# A minibinder on the edge of a Porphyromonas beta helix

The binder covered an early strand of the target, the loop leading into it and an arginine-rich loop beyond it, and reached toward a nearby aromatic patch. The target was a right-handed beta helix domain-containing protein from Porphyromonas sp. oral taxon 278, possibly a single domain of it. All structures and binding effects described here were computed, and none was measured.

Target sequence: MENLTRTPRVLFARNLVRNNRARGILINTPRPVLIEENTFDHVSGSAILFSTDNNMWYESGQTREVTIRRNLFEDVLTSLYQFTSAVISIHPIIPDLGAQRQPFYGQGAGSIRILENTFRTFDTPLLHAISTDGILWRDNRIEPTRSYPKFHPNQKRFLFEGCRNIDIAPSDTIQ

Starting 74-residue minibinder: GHAGVPQTFELQNLDGTTETFTLDLDVEADKTNTFDFEFKLKDGSTARIKITLEYDEDDDELRITSLQEVEDSN

Predicted structure:
Amino acid sequence: MENLTRTPRVLFARNLVRNNRARGILINTPRPVLIEENTFDHVSGSAILFSTDNNMWYESGQTREVTIRRNLFEDVLTSLYQFTSAVISIHPIIPDLGAQRQPFYGQGAGSIRILENTFRTFDTPLLHAISTDGILWRDNRIEPTRSYPKFHPNQKRFLFEGCRNIDIAPSDTIQ
Amino acid sequence: GHAGVPQTFELQNLDGTTETFTLDLDVEADKTNTFDFEFKLKDGSTARIKITLEYDEDDDELRITSLQEVEDSN
Repeated sequence: MENLTRTPRVLFARNLVRNNRARGILINTPRPVLIEENTFDHVSGSAILFSTDNNMWYESGQTREVTIRRNLFEDVLTSLYQFTSAVISIHPIIPDLGAQRQPFYGQGAGSIRILENTFRTFDTPLLHAISTDGILWRDNRIEPTRSYPKFHPNQKRFLFEGCRNIDIAPSDTIQ
Repeated sequence: GHAGVPQTFELQNLDGTTETFTLDLDVEADKTNTFDFEFKLKDGSTARIKITLEYDEDDDELRITSLQEVEDSN
């Protein structure tokens, strides 16, 4: 019997995601990822999470190229999660972030593209990225709701730690 | 043919802590595969996750076409 383990590129498109107790989608692949035209509605944690927790699948760790486009995020982050606090979280487990020579995710300018999405969310955090190289944020619509009180301790739209080549549309950085 | 396609799920306990489960799914290439998992969390609760995916063997591409937590009264 042949059953060979694969680490494929991933397409997640045109899904409706409602979760009580899980994040919308967790990505743990080194191959290109396209997440497009989805609706994430009342997801309790991050709608999209990139993580390398546990390293049981070591070959699947560092994602270098991502496109997140034309998605609708509606009132996600309805619960506090221990490790993440944004609609989109790029959160590798890094024992000593200050000792890294290169970021864990991405591969230079424009390699992580967040484009043409609509954020209709009640709280402030949109993107939290750790150890990432090459975020391009353009042409997104940020349309805050008042469905629930803001409660996340992180009150920055964009939080970056150990990142480089970060290019956020200037009009979106003003709260 | 069949392929192992790892999928990771991070689920939240009632106190806000998380647990991660990684499963190597045995998918039949070039067909629709549906998996229905029940995870038991440390707080004693369960979460049921249903995932539908297709693995295109020639393109080495995974297409996830449904991902949802199933609310089951059983």

Each round tested one or more swaps against the working design, the best one up to that point. Swaps always refer to binder residues.

## The fifth strand and its surroundings

Round 1 combined Y55→D/E69→Q, which was predicted to impair binding severely. In the binder's fourth strand, Y55 had hydrogen-bonded to target R6 and lain against R6 and P8. In the fifth, E69 had bonded to the backbone of target R21. The variant could not be placed reliably, so the loss of the ring could not be separated from the loss of the charge.

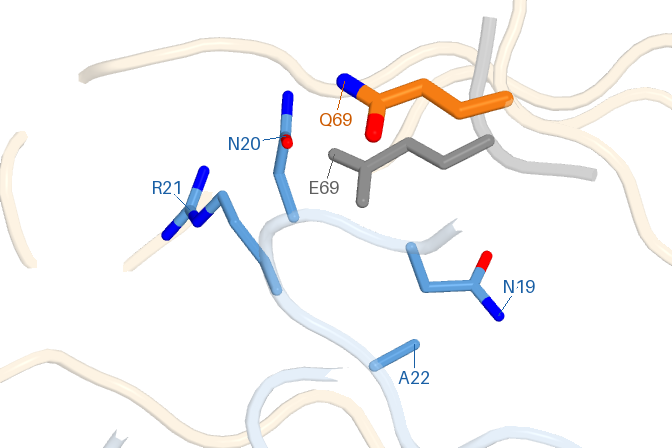
E69→Q overlaid on the earlier pose near target N19 to A22, with the old side chain gray, the new one orange and target residues blue. The close-ups each come from a single predicted structure, whose polar contacts are dashed; the discussion ignores those that don't recur across predictions.

With D26→S/E61→D in round 2, predicted affinity fell steeply. D26, in the second strand, had no lasting target contact, while E61, in the fifth, formed a salt bridge with target R9. A shorter acid might have reached that arginine poorly, but no dependable complex emerged to show which swap mattered.

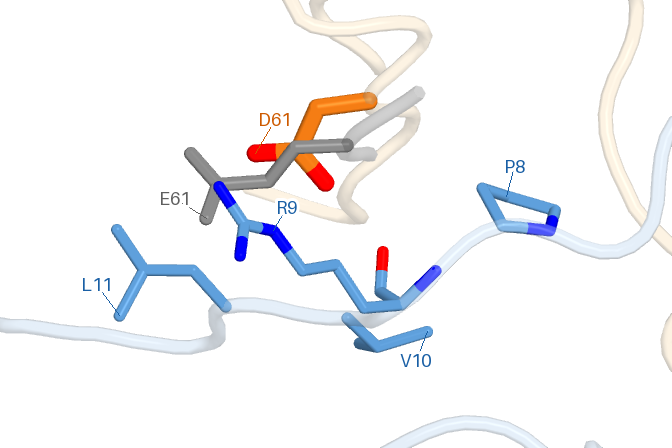
E61→D overlaid on the earlier pose beside target P8 to L11.

Round 3, L11→Y/T46→Y/R63→K, left the binder far less likely to bind, by the model. Binder L11 had touched target A22, the T46 backbone had bonded to target R21, and R63 had rested on target L11. Two new rings may have crowded the interface, although the variant's position was too uncertain to tell.

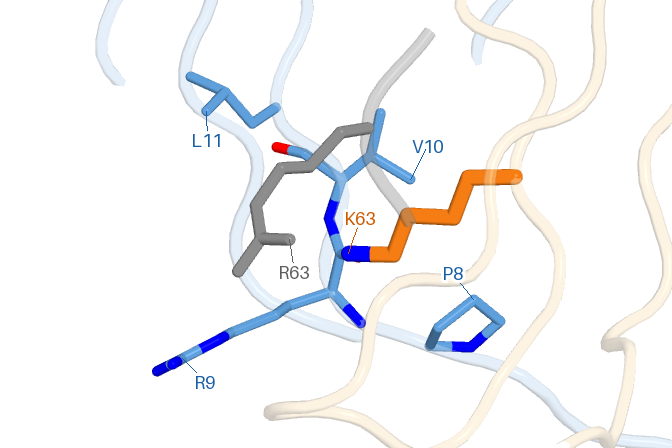
R63→K overlaid on the earlier pose beside target P8 to L11.

In round 4, E10→D/E61→L was predicted to improve binding, and both swaps entered the working design. D10, in the first strand, kept the salt bridge to target R23. L61 gave up the bridge to target R9 but lay against both R9 and V10, a nonpolar setting that suits leucine. The binder's D59 backbone also gained a hydrogen bond to target R9, and E69 met target N19. Neither swap could be credited alone.

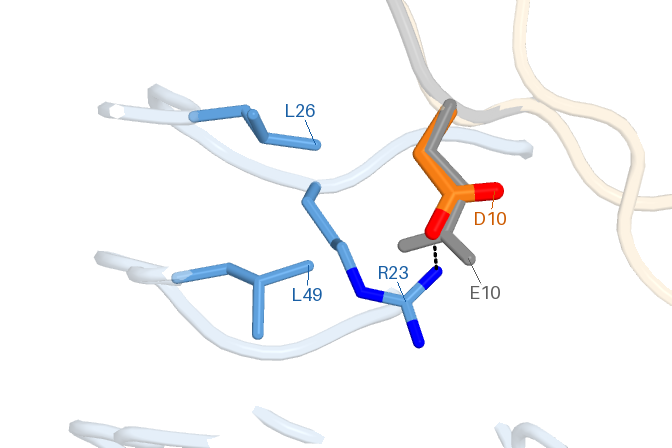
E10→D beside target R23, L26 and L49.

The pair D26→P/E69→S, tried in round 5, was predicted to be very harmful. By then D26 bonded to target N3, and E69 nestled against target N19 to R21, bonding to the N20 and R21 backbone. Proline can disrupt a strand and serine has little reach, so either could explain why the model found no settled arrangement.

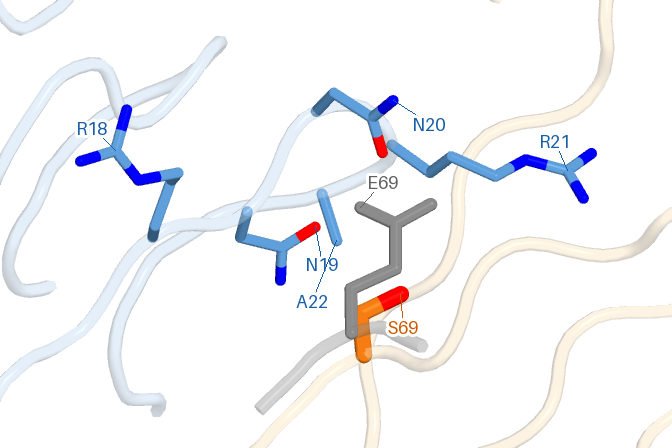
E69→S beside target R18 to A22.

Round 6 tested D60→L alone, and predicted affinity decreased sharply. The leucine kept its fifth-strand backbone pairing with target R9 but lost the salt bridge to target R31 and the contact with P8. Farther away, binder G4 and Q12 lost backbone pairings, which a new bridge from E69 to target R21 did not offset. The acid probably helped hold the whole binder in place.

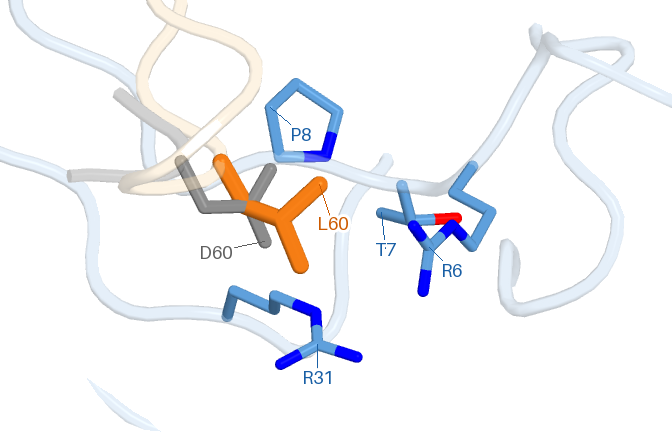
D60→L near target R6, T7, P8 and R31.

L62→K, in round 7, was predicted to weaken binding greatly. L62 had sat against target P8 and V10 while its backbone paired with target R9 and L11. The lysine variant had no trustworthy placement, plausibly because it brought a positive charge into a nonpolar spot flanked by arginines.

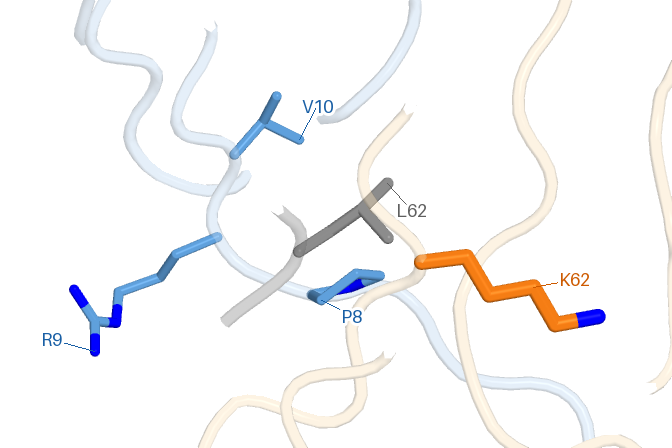
L62→K overlaid on the earlier pose beside target P8, R9 and V10.

## The target's leading loop, R21 and the aromatic patch

Round 8 introduced A3→F/G4→N/T18→A, which was predicted to strengthen binding, and the set was carried forward. Near the binder's N-terminus, A3 had only grazed the target, whereas F3 lay against target L4 and R6. N4 preserved the backbone pairing with those residues and added contact with target T5, while binder V5 reached target P8. In the second strand, A18 gave up the threonine's contact with target Y81. Some hydrogen bonds were lost, including that from D24 to target T5. Fuller coverage of the leading loop was a plausible source of the gain, but no swap was isolated.

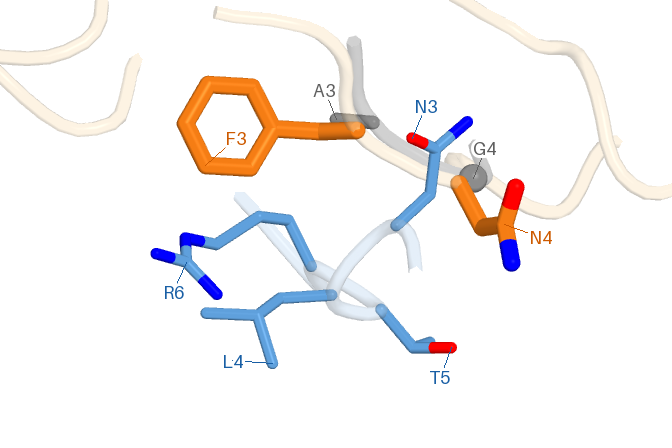
A3→F and G4→N beside target N3 to R6.

Predicted affinity increased with A47→V in round 9, and the valine joined the working design. This fourth-strand position went from brushing target R21 to resting against it, as did binder L14. E69 regained hydrogen bonds to target N19 and N20, though the T46 backbone lost its bond to R21. Valine favors strands, and its extra carbons probably gave the arginine's long side chain better support.

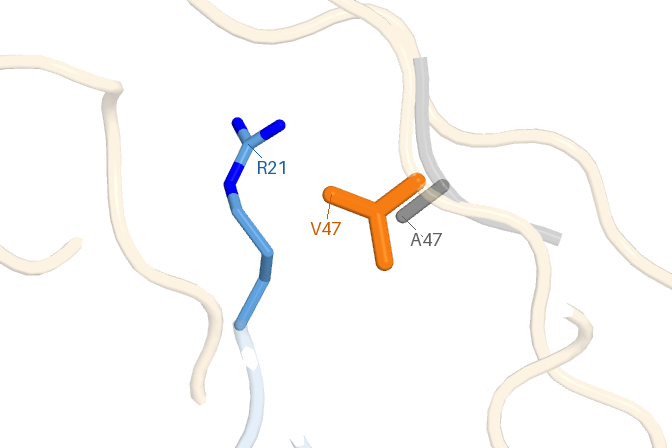
A47→V beside target R21.

Round 10 made G16→S/A18→E in the second strand, a combination predicted to impair binding badly. G16 had been just within reach of target Y81, and A18 had come to lie against target F83. Larger, more polar residues may have fitted poorly against these rings, but the modelled complex was too doubtful to confirm it.

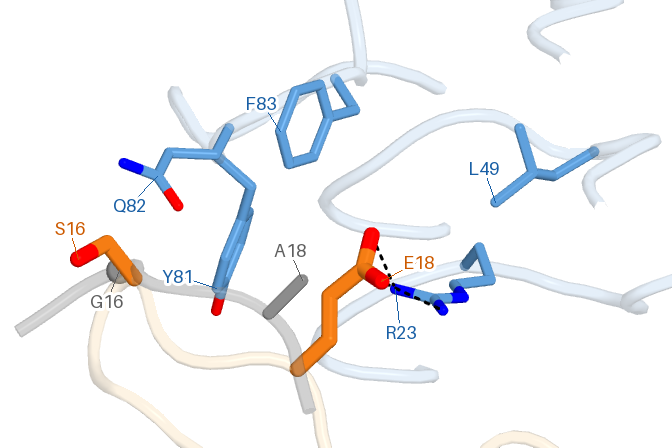
G16→S and A18→E near target R23, L49, Y81, Q82 and F83.

## Polar contacts with the target's loops

D26→N, in round 11, was predicted to be harmless but no real help, and the working design kept D26. The hydrogen bond to target N3 disappeared, as did the contact between binder L67 and target I25. That peripheral bond therefore seemed to contribute little.

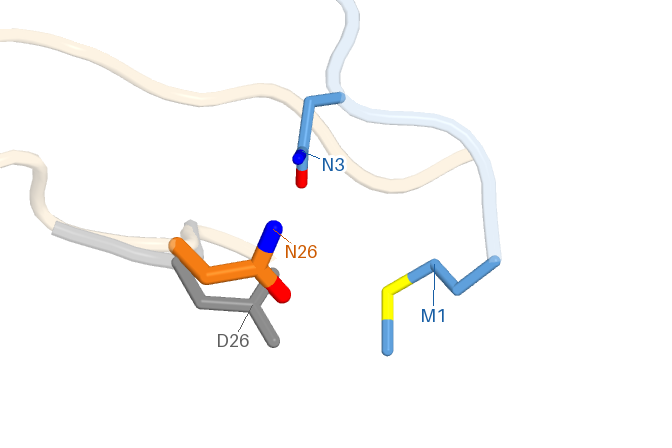
D26→N near target M1 and N3.

After Y55→R in round 12, the model rated the binder much less likely to bind. The tyrosine had offered a hydrogen bond to target R6 and a flat surface for R6 and P8, and the variant could not be positioned with any certainty. Repulsion from R6 was possible, but the variant carrying aspartate here in round 1 had also fared badly, making loss of the ring a simpler shared explanation.

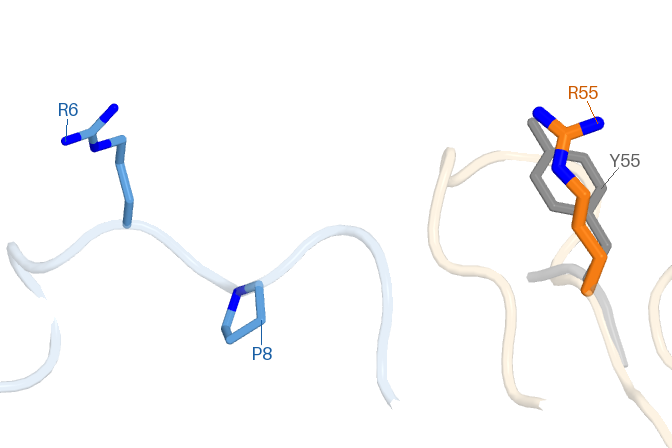
Y55→R beside target R6 and P8.

Round 13 reversed a charge with E69→R and was predicted to weaken binding. The arginine still touched target N20 and R21, but it lost the glutamate's hydrogen bonds to that loop and placed a positive charge near R21. Binder D10, L11 and L67 also lost contacts, although Q12 gained one with target Y81. The loop appeared to prefer an acidic hydrogen-bond acceptor.

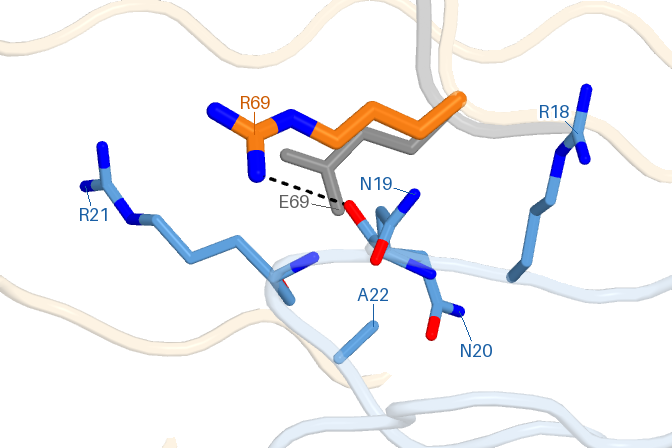
E69→R beside target R18 to A22.

## The pairing along target R9 to L11

In round 14, L61→W was predicted to be harmful. Tryptophan kept the contacts with target R9 and V10 and extended to target L11. Elsewhere, binder E69 and E71 gained hydrogen bonds, while D10 lost touch with target L26. The contacts did not readily explain the decline.

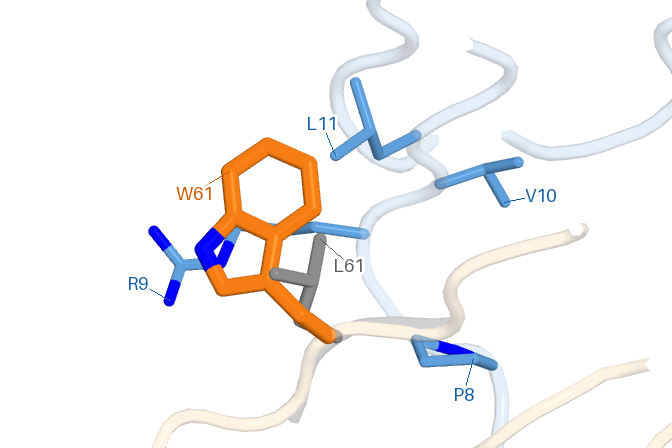
L61→W beside target P8 to L11.

Predicted affinity decreased with L62→Q in round 15. Glutamine retained both the contact with target P8 and the backbone pairing with target R9 and L11. Taken with the lysine result, this suggested that the site favored a nonpolar side chain, with a neutral amide costing less than a charge.

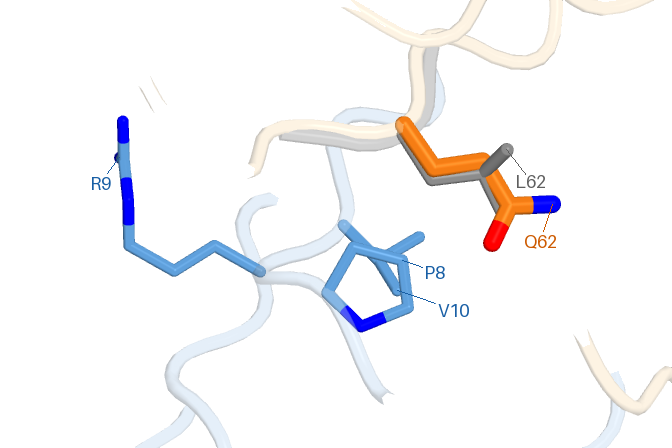
L62→Q beside target P8, R9 and V10.

Round 16 paired L61→Y/I64→L, which was predicted to impair binding heavily. L61 had covered target R9 and V10. I64 had leaned on target F12, with its backbone bonded to target L11 and N15. No reliable complex was obtained. Another aromatic at 61, the loss of a strand-favoring branched residue at 64, or both could have been responsible.

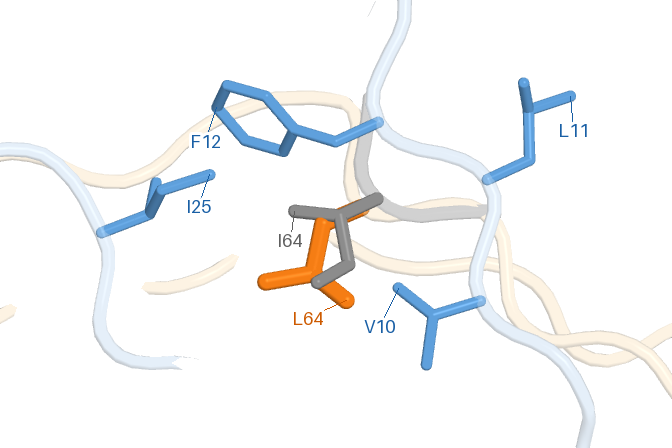
I64→L near target V10, L11, F12 and I25.

## The whole interface

The best design was the working design from round 9, carrying A3→F/G4→N/E10→D/T18→A/A47→V/E61→L. It was far more likely to bind than the starting design, by the model, and its interface was predicted with confidence.

Final sequence: GHFNVPQTFDLQNLDGTAETFTLDLDVEADKTNTFDFEFKLKDGSTVRIKITLEYDEDDDLLRITSLQEVEDSN

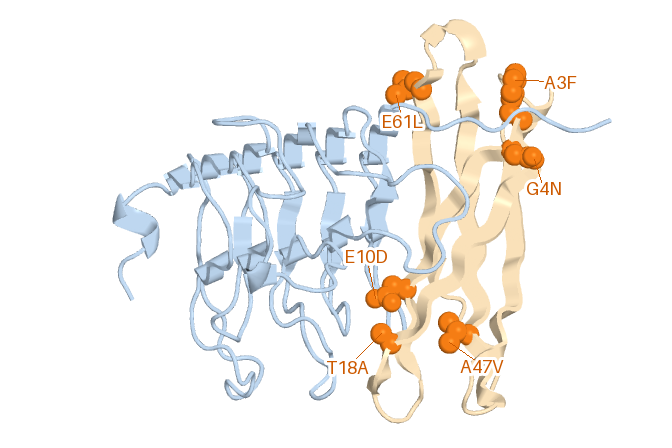
The final complex, with the target pale blue, the binder pale orange and side chains that differ from the start shown as orange spheres.

The predictions favored a binder that paired backbone to backbone with the target, through positions 60, 62 and 64 along target R9 to L11, position 4 at the leading loop, and positions 10 and 12 at target R23 and R21. Single swaps gave the clearest side-chain preferences: an acid at 60 for target R31, a nonpolar leucine at 62 and a tyrosine at 55 around target P8, and valine at 47 and glutamate at 69 around target R21. At 61, leucine was preferred to tryptophan. F3, N4, D10 and A18 were supported only as parts of combinations, and position 26 tolerated a neutral amide.

The predictions argued against positive charges at 55, 62 or 69 on this arginine-rich surface, a polar residue at 62, and a hydrophobic replacement for the acid at 60. More tentatively, they disfavored bulky rings at 61 and larger polar residues at 16 and 18, facing the aromatic patch.